# Fitting an antibody to an arginine-rich helical surface

Arginine offers a binder a positive charge, hydrogen-bond donors and a long, flat side chain to lie against. How should antibody loops meet a surface crowded with it? That is the problem posed by this site on a helicase-associated domain-containing protein from Sinomonas atrocyanea. All structures and binding outcomes here come from computation, not measurement.

Target: MNRDLHTRFGRDITGLPALRQQGEQEFAARANELSAFMRERDRAPEAAAAHDAAEARLGSWLDGQRAADRRGRLSPHRADALQGVLGRGWSSAR

Starting antibody Fv: VH: EVQLVESGGGLVQPGGSLRLSCAASGFTFSDYEMNWVRQAPGKGLEWVSYISASGDYIYYADSVKGRFTISRDNAKNSLYLQMNSLRAEDTAVYYCARVGDDLGPNVYFDHWGQGTLVTVSS VL: DIQLTQSPSSLSASVGDRVTITCQASQDIDNWLNWYQQKPGKAPKLLIYDASTLHTGVPSRFSGSGSGTDFTFTISSLQPEDIATYYCQQGGLSEIITFGGGTKVEIK

Folding the sequences together gives this model.
Amino acid sequence: MNRDLHTRFGRDITGLPALRQQGEQEFAARANELSAFMRERDRAPEAAAAHDAAEARLGSWLDGQRAADRRGRLSPHRADALQGVLGRGWSSAR
Amino acid sequence: EVQLVESGGGLVQPGGSLRLSCAASGFTFSDYEMNWVRQAPGKGLEWVSYISASGDYIYYADSVKGRFTISRDNAKNSLYLQMNSLRAEDTAVYYCARVGDDLGPNVYFDHWGQGTLVTVSS
Amino acid sequence: DIQLTQSPSSLSASVGDRVTITCQASQDIDNWLNWYQQKPGKAPKLLIYDASTLHTGVPSRFSGSGSGTDFTFTISSLQPEDIATYYCQQGGLSEIITFGGGTKVEIK
Repeated sequence: MNRDLHTRFGRDITGLPALRQQGEQEFAARANELSAFMRERDRAPEAAAAHDAAEARLGSWLDGQRAADRRGRLSPHRADALQGVLGRGWSSAR
Repeated sequence: EVQLVESGGGLVQPGGSLRLSCAASGFTFSDYEMNWVRQAPGKGLEWVSYISASGDYIYYADSVKGRFTISRDNAKNSLYLQMNSLRAEDTAVYYCARVGDDLGPNVYFDHWGQGTLVTVSS
Repeated sequence: DIQLTQSPSSLSASVGDRVTITCQASQDIDNWLNWYQQKPGKAPKLLIYDASTLHTGVPSRFSGSGSGTDFTFTISSLQPEDIATYYCQQGGLSEIITFGGGTKVEIK
């Protein structure tokens, strides 16, 4: 099976269709939430937001995407989507 | 069946050097991120180093930066840890560990070798 | 840096008991929390990843739950072969990977 080929930018995401579709739907929902946050606040959400659990969760999610990109684990389409929302240099270390 | 076999452990004096190897079989080694994790006698697990599947992305725990070098040879299905300037606190069993196949950012270790003991003592 | 605090550090329970171990992260780590079992003299073995997903071949008496900062690992009915030390581990929020201090589980 080619499911083990995905750890570099050429990662094959054609595994089990239902689980893959759920994973892509979850990414899209978080990216939409991020886009809405950016429109409202004109900044990225922070994982350290002490009094806003929703911001803290979204910030942690984003930090995970950043770390994945810095490891070469983030798929090109997810990296492109986040660059579209956040701009170039979006995955630089926080 | 996935197998990871560490070797190269032994007794070494403080300030000395040692090179660990991990031989991989039963999977396409070049597709997997690899790690070294160590465990001092009677203590918990401590992450040491990470290397991406291509070898292009490498990270270390602060306690070993500048002294240890992780590397891989994908043609030989092998992972390495070069350990220099060894200290007593480096005494541990060293495991090689494979990162699981997942679509998200999570890094988890789905297979581990048996470990090789490194003892740093006068 | 993310610290993981495991509780308790050790416990004794009878065969058939429900065992619960907690892991608390120093900041929100989404659901990127994993659980390992290590029997004396053996390598660690993955039980649970993504907080609640059982690894292939792991008995259903093992389960995990939680998200954010507070995570729970449960053995629904302790068996003699479950004598081990259990570790939580995070990785995914940064380049740094962290383990909890471990929980030693013994049979009374």

H: and L: mark the antibody's heavy and light chains, each numbered sequentially; unprefixed residues belong to the target. At the start, H:Glu33 forms a salt bridge with Arg73, while L:Asp28, L:Asp30 and L:Glu95 pair with Arg57, Arg30 and Arg70, respectively. Each round modifies the best design so far and is compared with it.

## Round 1: H:S54G

What does removing this CDR-H2 side chain do?

Prediction: H:S54G leaves computed binding about the same. Neither serine nor glycine holds a steady target contact. A salt bridge appears between H:Asp101 and Arg8 without an evident benefit, and serine stays.

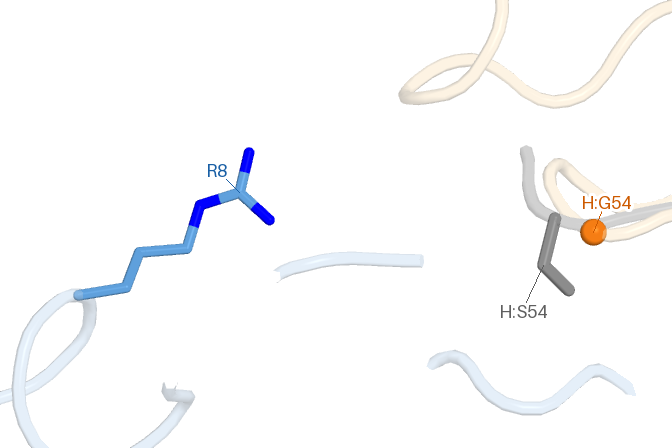
H:S54G near Arg8, with the old side chain in gray, the new in orange and target residues in blue. Dashes in these pictures mark polar contacts in a single prediction; the text counts only contacts that most of the models share.

## Round 2: H:Y57K

How does lysine compare with tyrosine in CDR-H2?

Prediction: H:Y57K is expected to help and is carried forward. Tyrosine lies against Arg70, Arg71 and Gly72, whereas lysine only grazes Arg70. H:Tyr59 also loses its hydrogen bond to the Arg70 backbone. These losses, and a positive charge beside arginines, do not explain the gain.

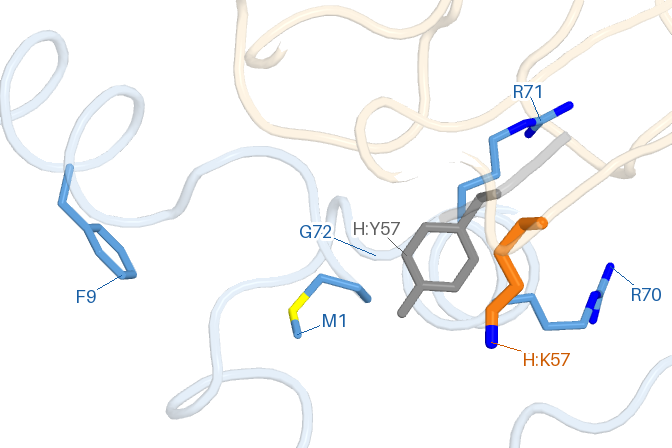
H:Y57K with Arg70, Arg71 and Gly72.

## Round 3: L:L93F

What happens with an aromatic ring at this CDR-L3 position?

Prediction: L:L93F is strongly disfavored by the calculation and is dropped. Leucine rests against Ser60, but with phenylalanine the complex cannot be placed reliably. The rigid ring may be too bulky for this spot on the helix.

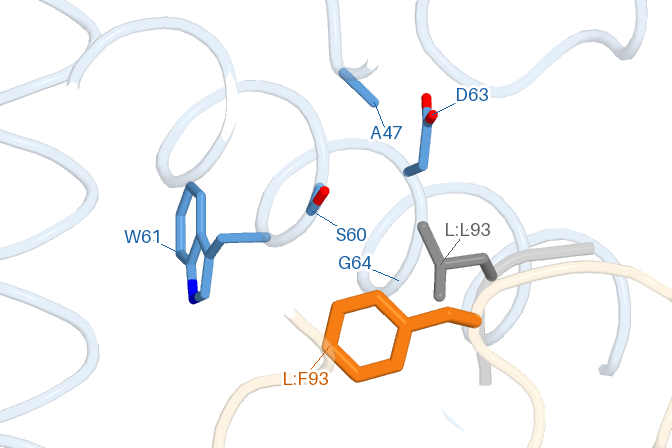
L:L93F with Ser60, Trp61, Asp63 and Gly64.

## Round 4: H:D102E/L:L93I

What comes of a longer CDR-H3 acid together with a leucine isomer in CDR-L3?

Prediction: H:D102E/L:L93I is superior by the score, and both substitutions are kept. Each preserves its contact: H:Glu102 hydrogen-bonds to Arg73 through the backbone, and L:Ile93 sits on Ser60.

Nearby, H:Leu103 moves from Arg8 to Arg73, and H:Gly104 gains a backbone-to-backbone hydrogen bond with Arg73. H:Asn106 loses its bond to that arginine, and H:Asp31 leaves Asp4. A better fit around Arg73 is plausible, but neither substitution can be credited alone.

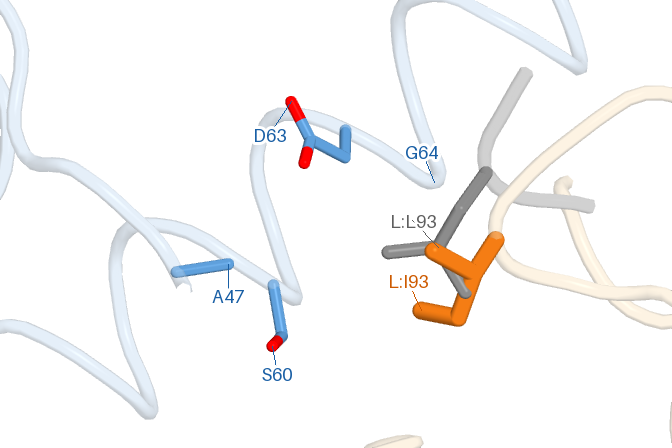
L:L93I with Ser60, Asp63 and Gly64.

## Round 5: H:Y32I/L:I93S

How do isoleucine in CDR-H1 and serine in CDR-L3 fare together?

Prediction: H:Y32I/L:I93S is expected to hurt, so neither is retained. H:32 has no stable target contact before or after. L:Ser93 gives up isoleucine's packing on Ser60 and merely brushes Asp63, Gly64 and Ala67, while the binder shifts. Lost nonpolar contact is a plausible cause, though H:Tyr32 could matter for loop shape.

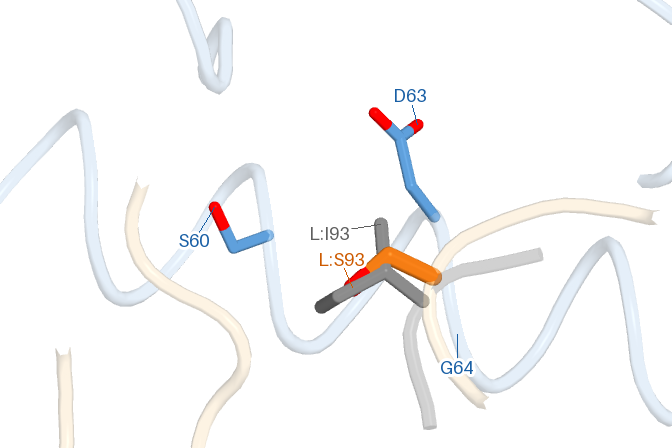
L:I93S with Ser60, Asp63 and Gly64.

## Round 6: H:G104P

What does proline do in the middle of CDR-H3?

Prediction: H:G104P is predicted to weaken binding, and glycine stays. Proline leans on Arg73 in place of glycine's backbone-to-backbone hydrogen bond. The pose changes, H:Glu102 and H:Leu103 release Arg73, and H:Pro105 trades packing on Ala68 for a backbone bond to Arg73. New CDR-H2 contacts with Arg70 and Arg71 apparently do not compensate. Proline lacks an amide hydrogen and restricts the backbone, either of which could disturb this loop.

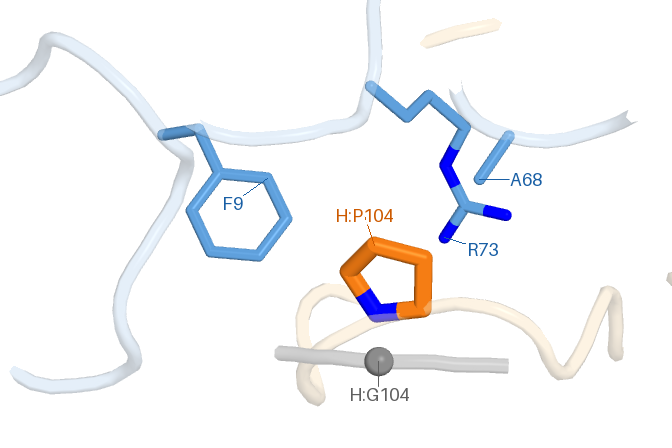
H:G104P with Ala68 and Arg73.

## Round 7: L:D30N

What follows when a CDR-L1 acid becomes an amide?

Prediction: L:D30N is about level by the score and is not adopted. The salt bridge to Arg30 gives way to a hydrogen bond with Ser60 and packing against Trp61, while L:Asp28 stops packing on Ser60. The gains and losses may simply balance.

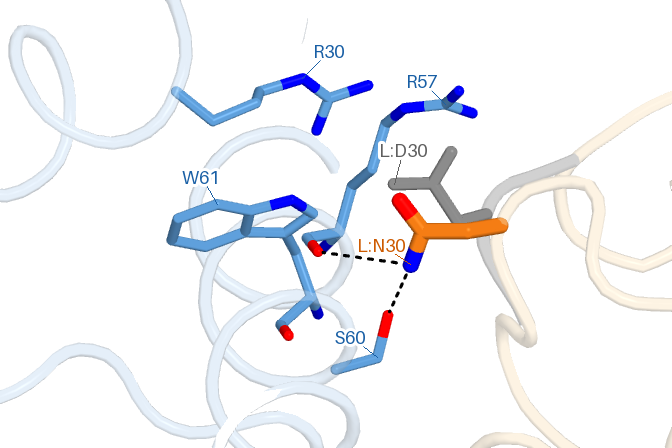
L:D30N with Arg30, Ser60 and Trp61.

## Round 8: H:S54N

How does a larger polar side chain behave at H:54?

Prediction: H:S54N makes no clear difference to predicted binding, so serine remains. Where serine has no lasting contact, asparagine skims Asn2, Arg3 and Asp4; H:Asp31 also gains a backbone hydrogen bond to Arg8. Together with glycine's result, this suggests a tolerant position at the interface's edge.

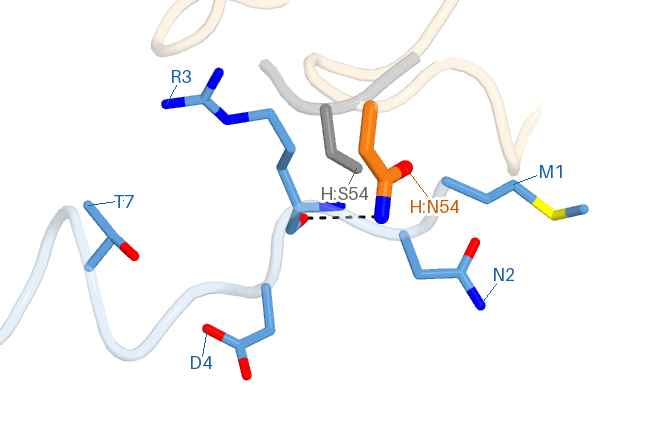
H:S54N with Asn2, Arg3 and Asp4.

## Round 9: H:E33D

What is the effect of shortening this CDR-H1 acid?

Prediction: H:E33D is predicted to strengthen binding and joins the best design so far. Glutamate packs against Arg73 and forms a salt bridge with it. Aspartate loses the packing but bridges both Arg3 and Arg73, and H:Leu103 regains Arg8. The shorter side chain seems to place its charge where the arginines can share it.

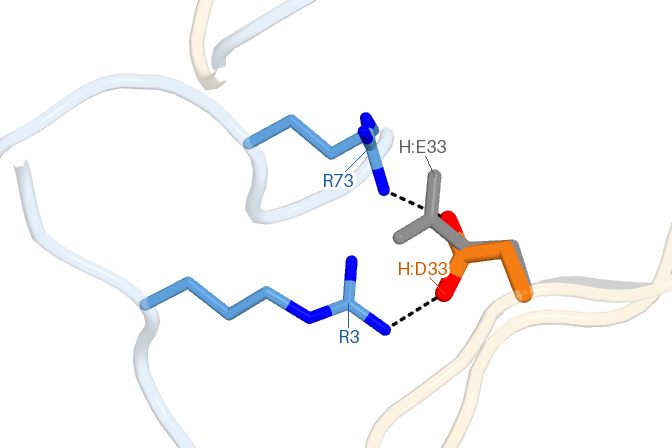
H:E33D with Arg3 and Arg73, the old binder overlaid on the new pose.

## Round 10: H:G104P

How does this proline fare with H:Asp33 present?

Prediction: The calculation strongly disfavors H:G104P, and it is discarded. Packing on Arg73 again replaces the backbone bond, the binder moves, and H:Glu102 and H:Leu103 lose hold of that arginine. The repetition suggests that the loop depends on glycine's backbone with either acid at H:33.

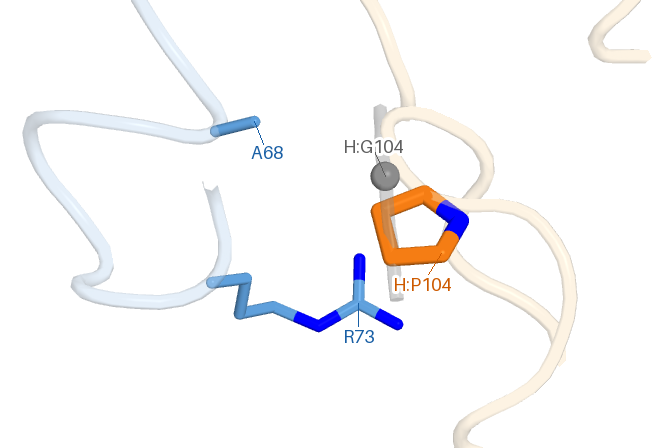
H:G104P with Ala68 and Arg73.

## Round 11: H:D33E/H:L103G

What results from restoring glutamate while removing a CDR-H3 side chain?

Prediction: H:D33E/H:L103G is far inferior by the score and is rejected. Glutamate engages Arg73 but not Arg3, and glycine loses leucine's packing against Asp4, Arg8 and Arg73. Backbone bonds to Arg73 rearrange, and L:Gly91 loses its bond to Arg71. Round 9 suggests that glutamate accounts for some of the decline; leucine's share is not isolated.

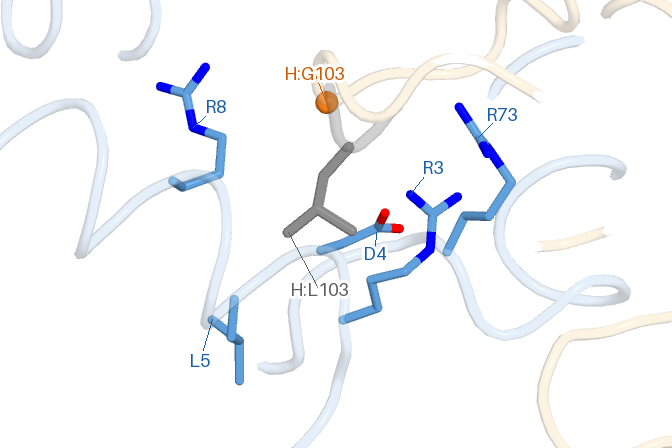
H:L103G with Asp4, Arg8 and Arg73.

## Round 12: L:G92R/L:S94E

What do two opposite charges do in CDR-L3?

Prediction: L:G92R/L:S94E is expected to hurt badly, and both are set aside. L:Gly92 lightly touches Gly64 and Ala67; arginine only grazes Ser60. L:Glu94 replaces serine's backbone bond to Arg71 with packing on Ala67 and Arg71 and a salt bridge to Arg70.

CDR-H2 gains contact with Arg71, but H:Val107 leaves it, H:Leu103 leaves Arg8 and L:Ile93 leaves Ser60. The new salt bridge seemingly cannot offset the disruption, for which either substitution could be responsible.

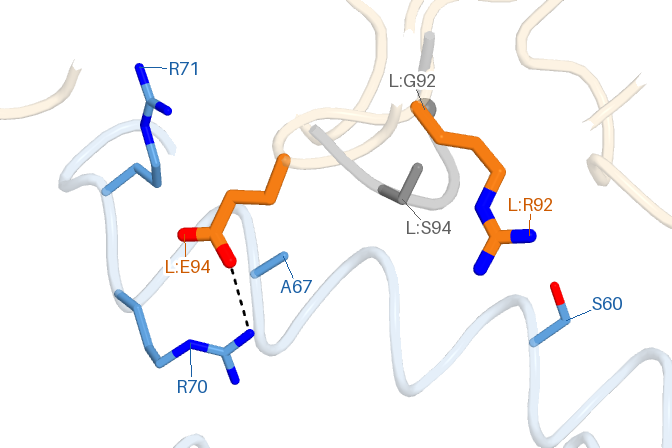
L:G92R/L:S94E with Ser60, Ala67, Arg70 and Arg71, the old binder overlaid on the new pose.

## Round 13: L:G91N

What does a polar side chain do at this CDR-L3 glycine?

Prediction: Binding is predicted to weaken with L:G91N, which is not kept. Glycine's backbone hydrogen-bonds to Arg71, but asparagine hardly reaches that residue. H:Leu103 swaps Arg8 for Ser75, while H:Lys57 meets Arg71 and L:Ile93 meets Asp63. A side chain here may prevent the backbone's close approach.

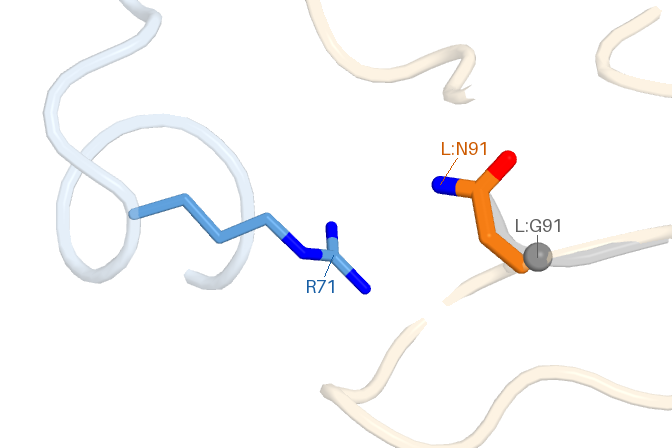
L:G91N with Arg71.

## Round 14: L:G91F

How does an aromatic ring fare at the same position?

Prediction: L:G91F is heavily disfavored by the calculation, so glycine stays. The ring contacts Arg71 in place of the backbone bond, and the binder shifts. H:Tyr50 and H:Val107 lose Arg71, and L:Ile93 loses Ser60. Crowding would fit both results here, with the larger side chain costing more.

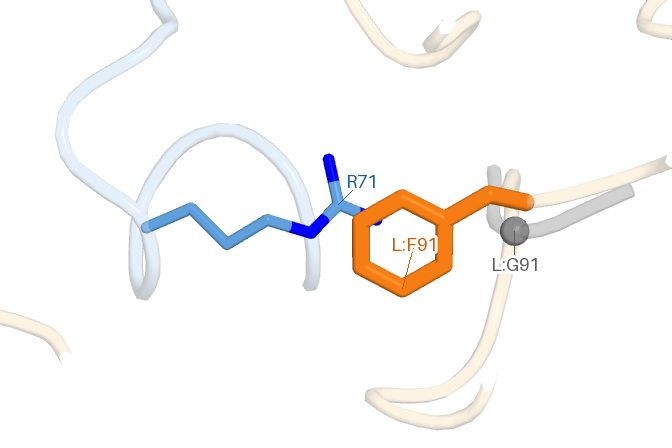
L:G91F with Arg71.

## Round 15: H:G100P

What does proline do earlier in CDR-H3?

Prediction: H:G100P is expected neither to help nor to hurt, and is not taken up. The backbone bond to Arg73 survives, presumably through the carbonyl oxygen that proline retains, and H:Leu103 adds contact with Ser75.

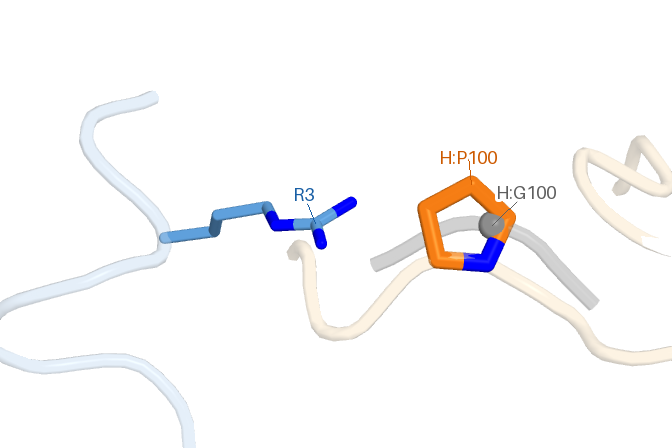
H:G100P near Arg3.

## What this target wants

The best design overall comes from round 9 and carries H:E33D/H:Y57K/H:D102E/L:L93I. It is far superior to the start by the score, and its interface is modelled with confidence.

Final antibody Fv: VH: EVQLVESGGGLVQPGGSLRLSCAASGFTFSDYDMNWVRQAPGKGLEWVSYISASGDKIYYADSVKGRFTISRDNAKNSLYLQMNSLRAEDTAVYYCARVGDELGPNVYFDHWGQGTLVTVSS VL: DIQLTQSPSSLSASVGDRVTITCQASQDIDNWLNWYQQKPGKAPKLLIYDASTLHTGVPSRFSGSGSGTDFTFTISSLQPEDIATYYCQQGGISEIITFGGGTKVEIK

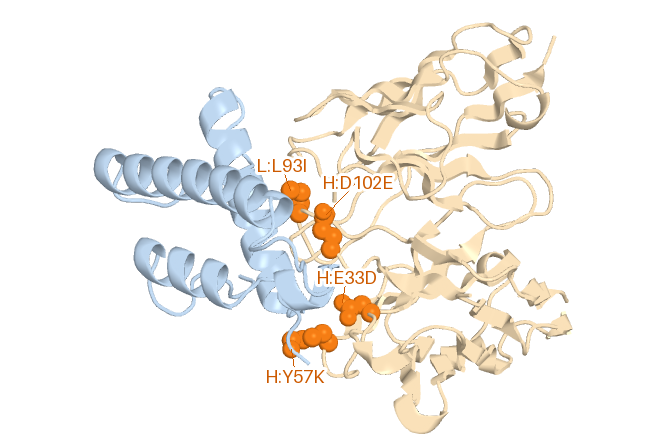
The whole final complex, with the target in pale blue, the binder in pale orange and side chains that differ from the start as orange spheres.

The predictions favor an interface centered on Arg73 and Arg71. For Arg73, they favor a short acid at H:33 that also reaches Arg3, and backbone hydrogen bonds from H:100, H:102 and H:Gly104, with H:Leu103 packing alongside. For Arg71, they favor glycine at L:91, with the L:Ser94 backbone, H:Tyr50 and H:Val107 completing the surroundings.

Against Ser60, the preferred designs use a medium-sized aliphatic residue at L:93. L:Trp32 on Trp61 and L:Glu95 at Arg70 persist but are untested. Lysine is favored over tyrosine at H:57 for unclear reasons, while H:54, L:30 and H:100 tolerate the substitutions tried.

The calculations argue against proline at H:104, added bulk at L:91, phenylalanine at L:93 and the L:G92R/L:S94E pair. On this arginine-rich surface, they favor well-placed acids and a close backbone fit over simply adding salt bridges or rings.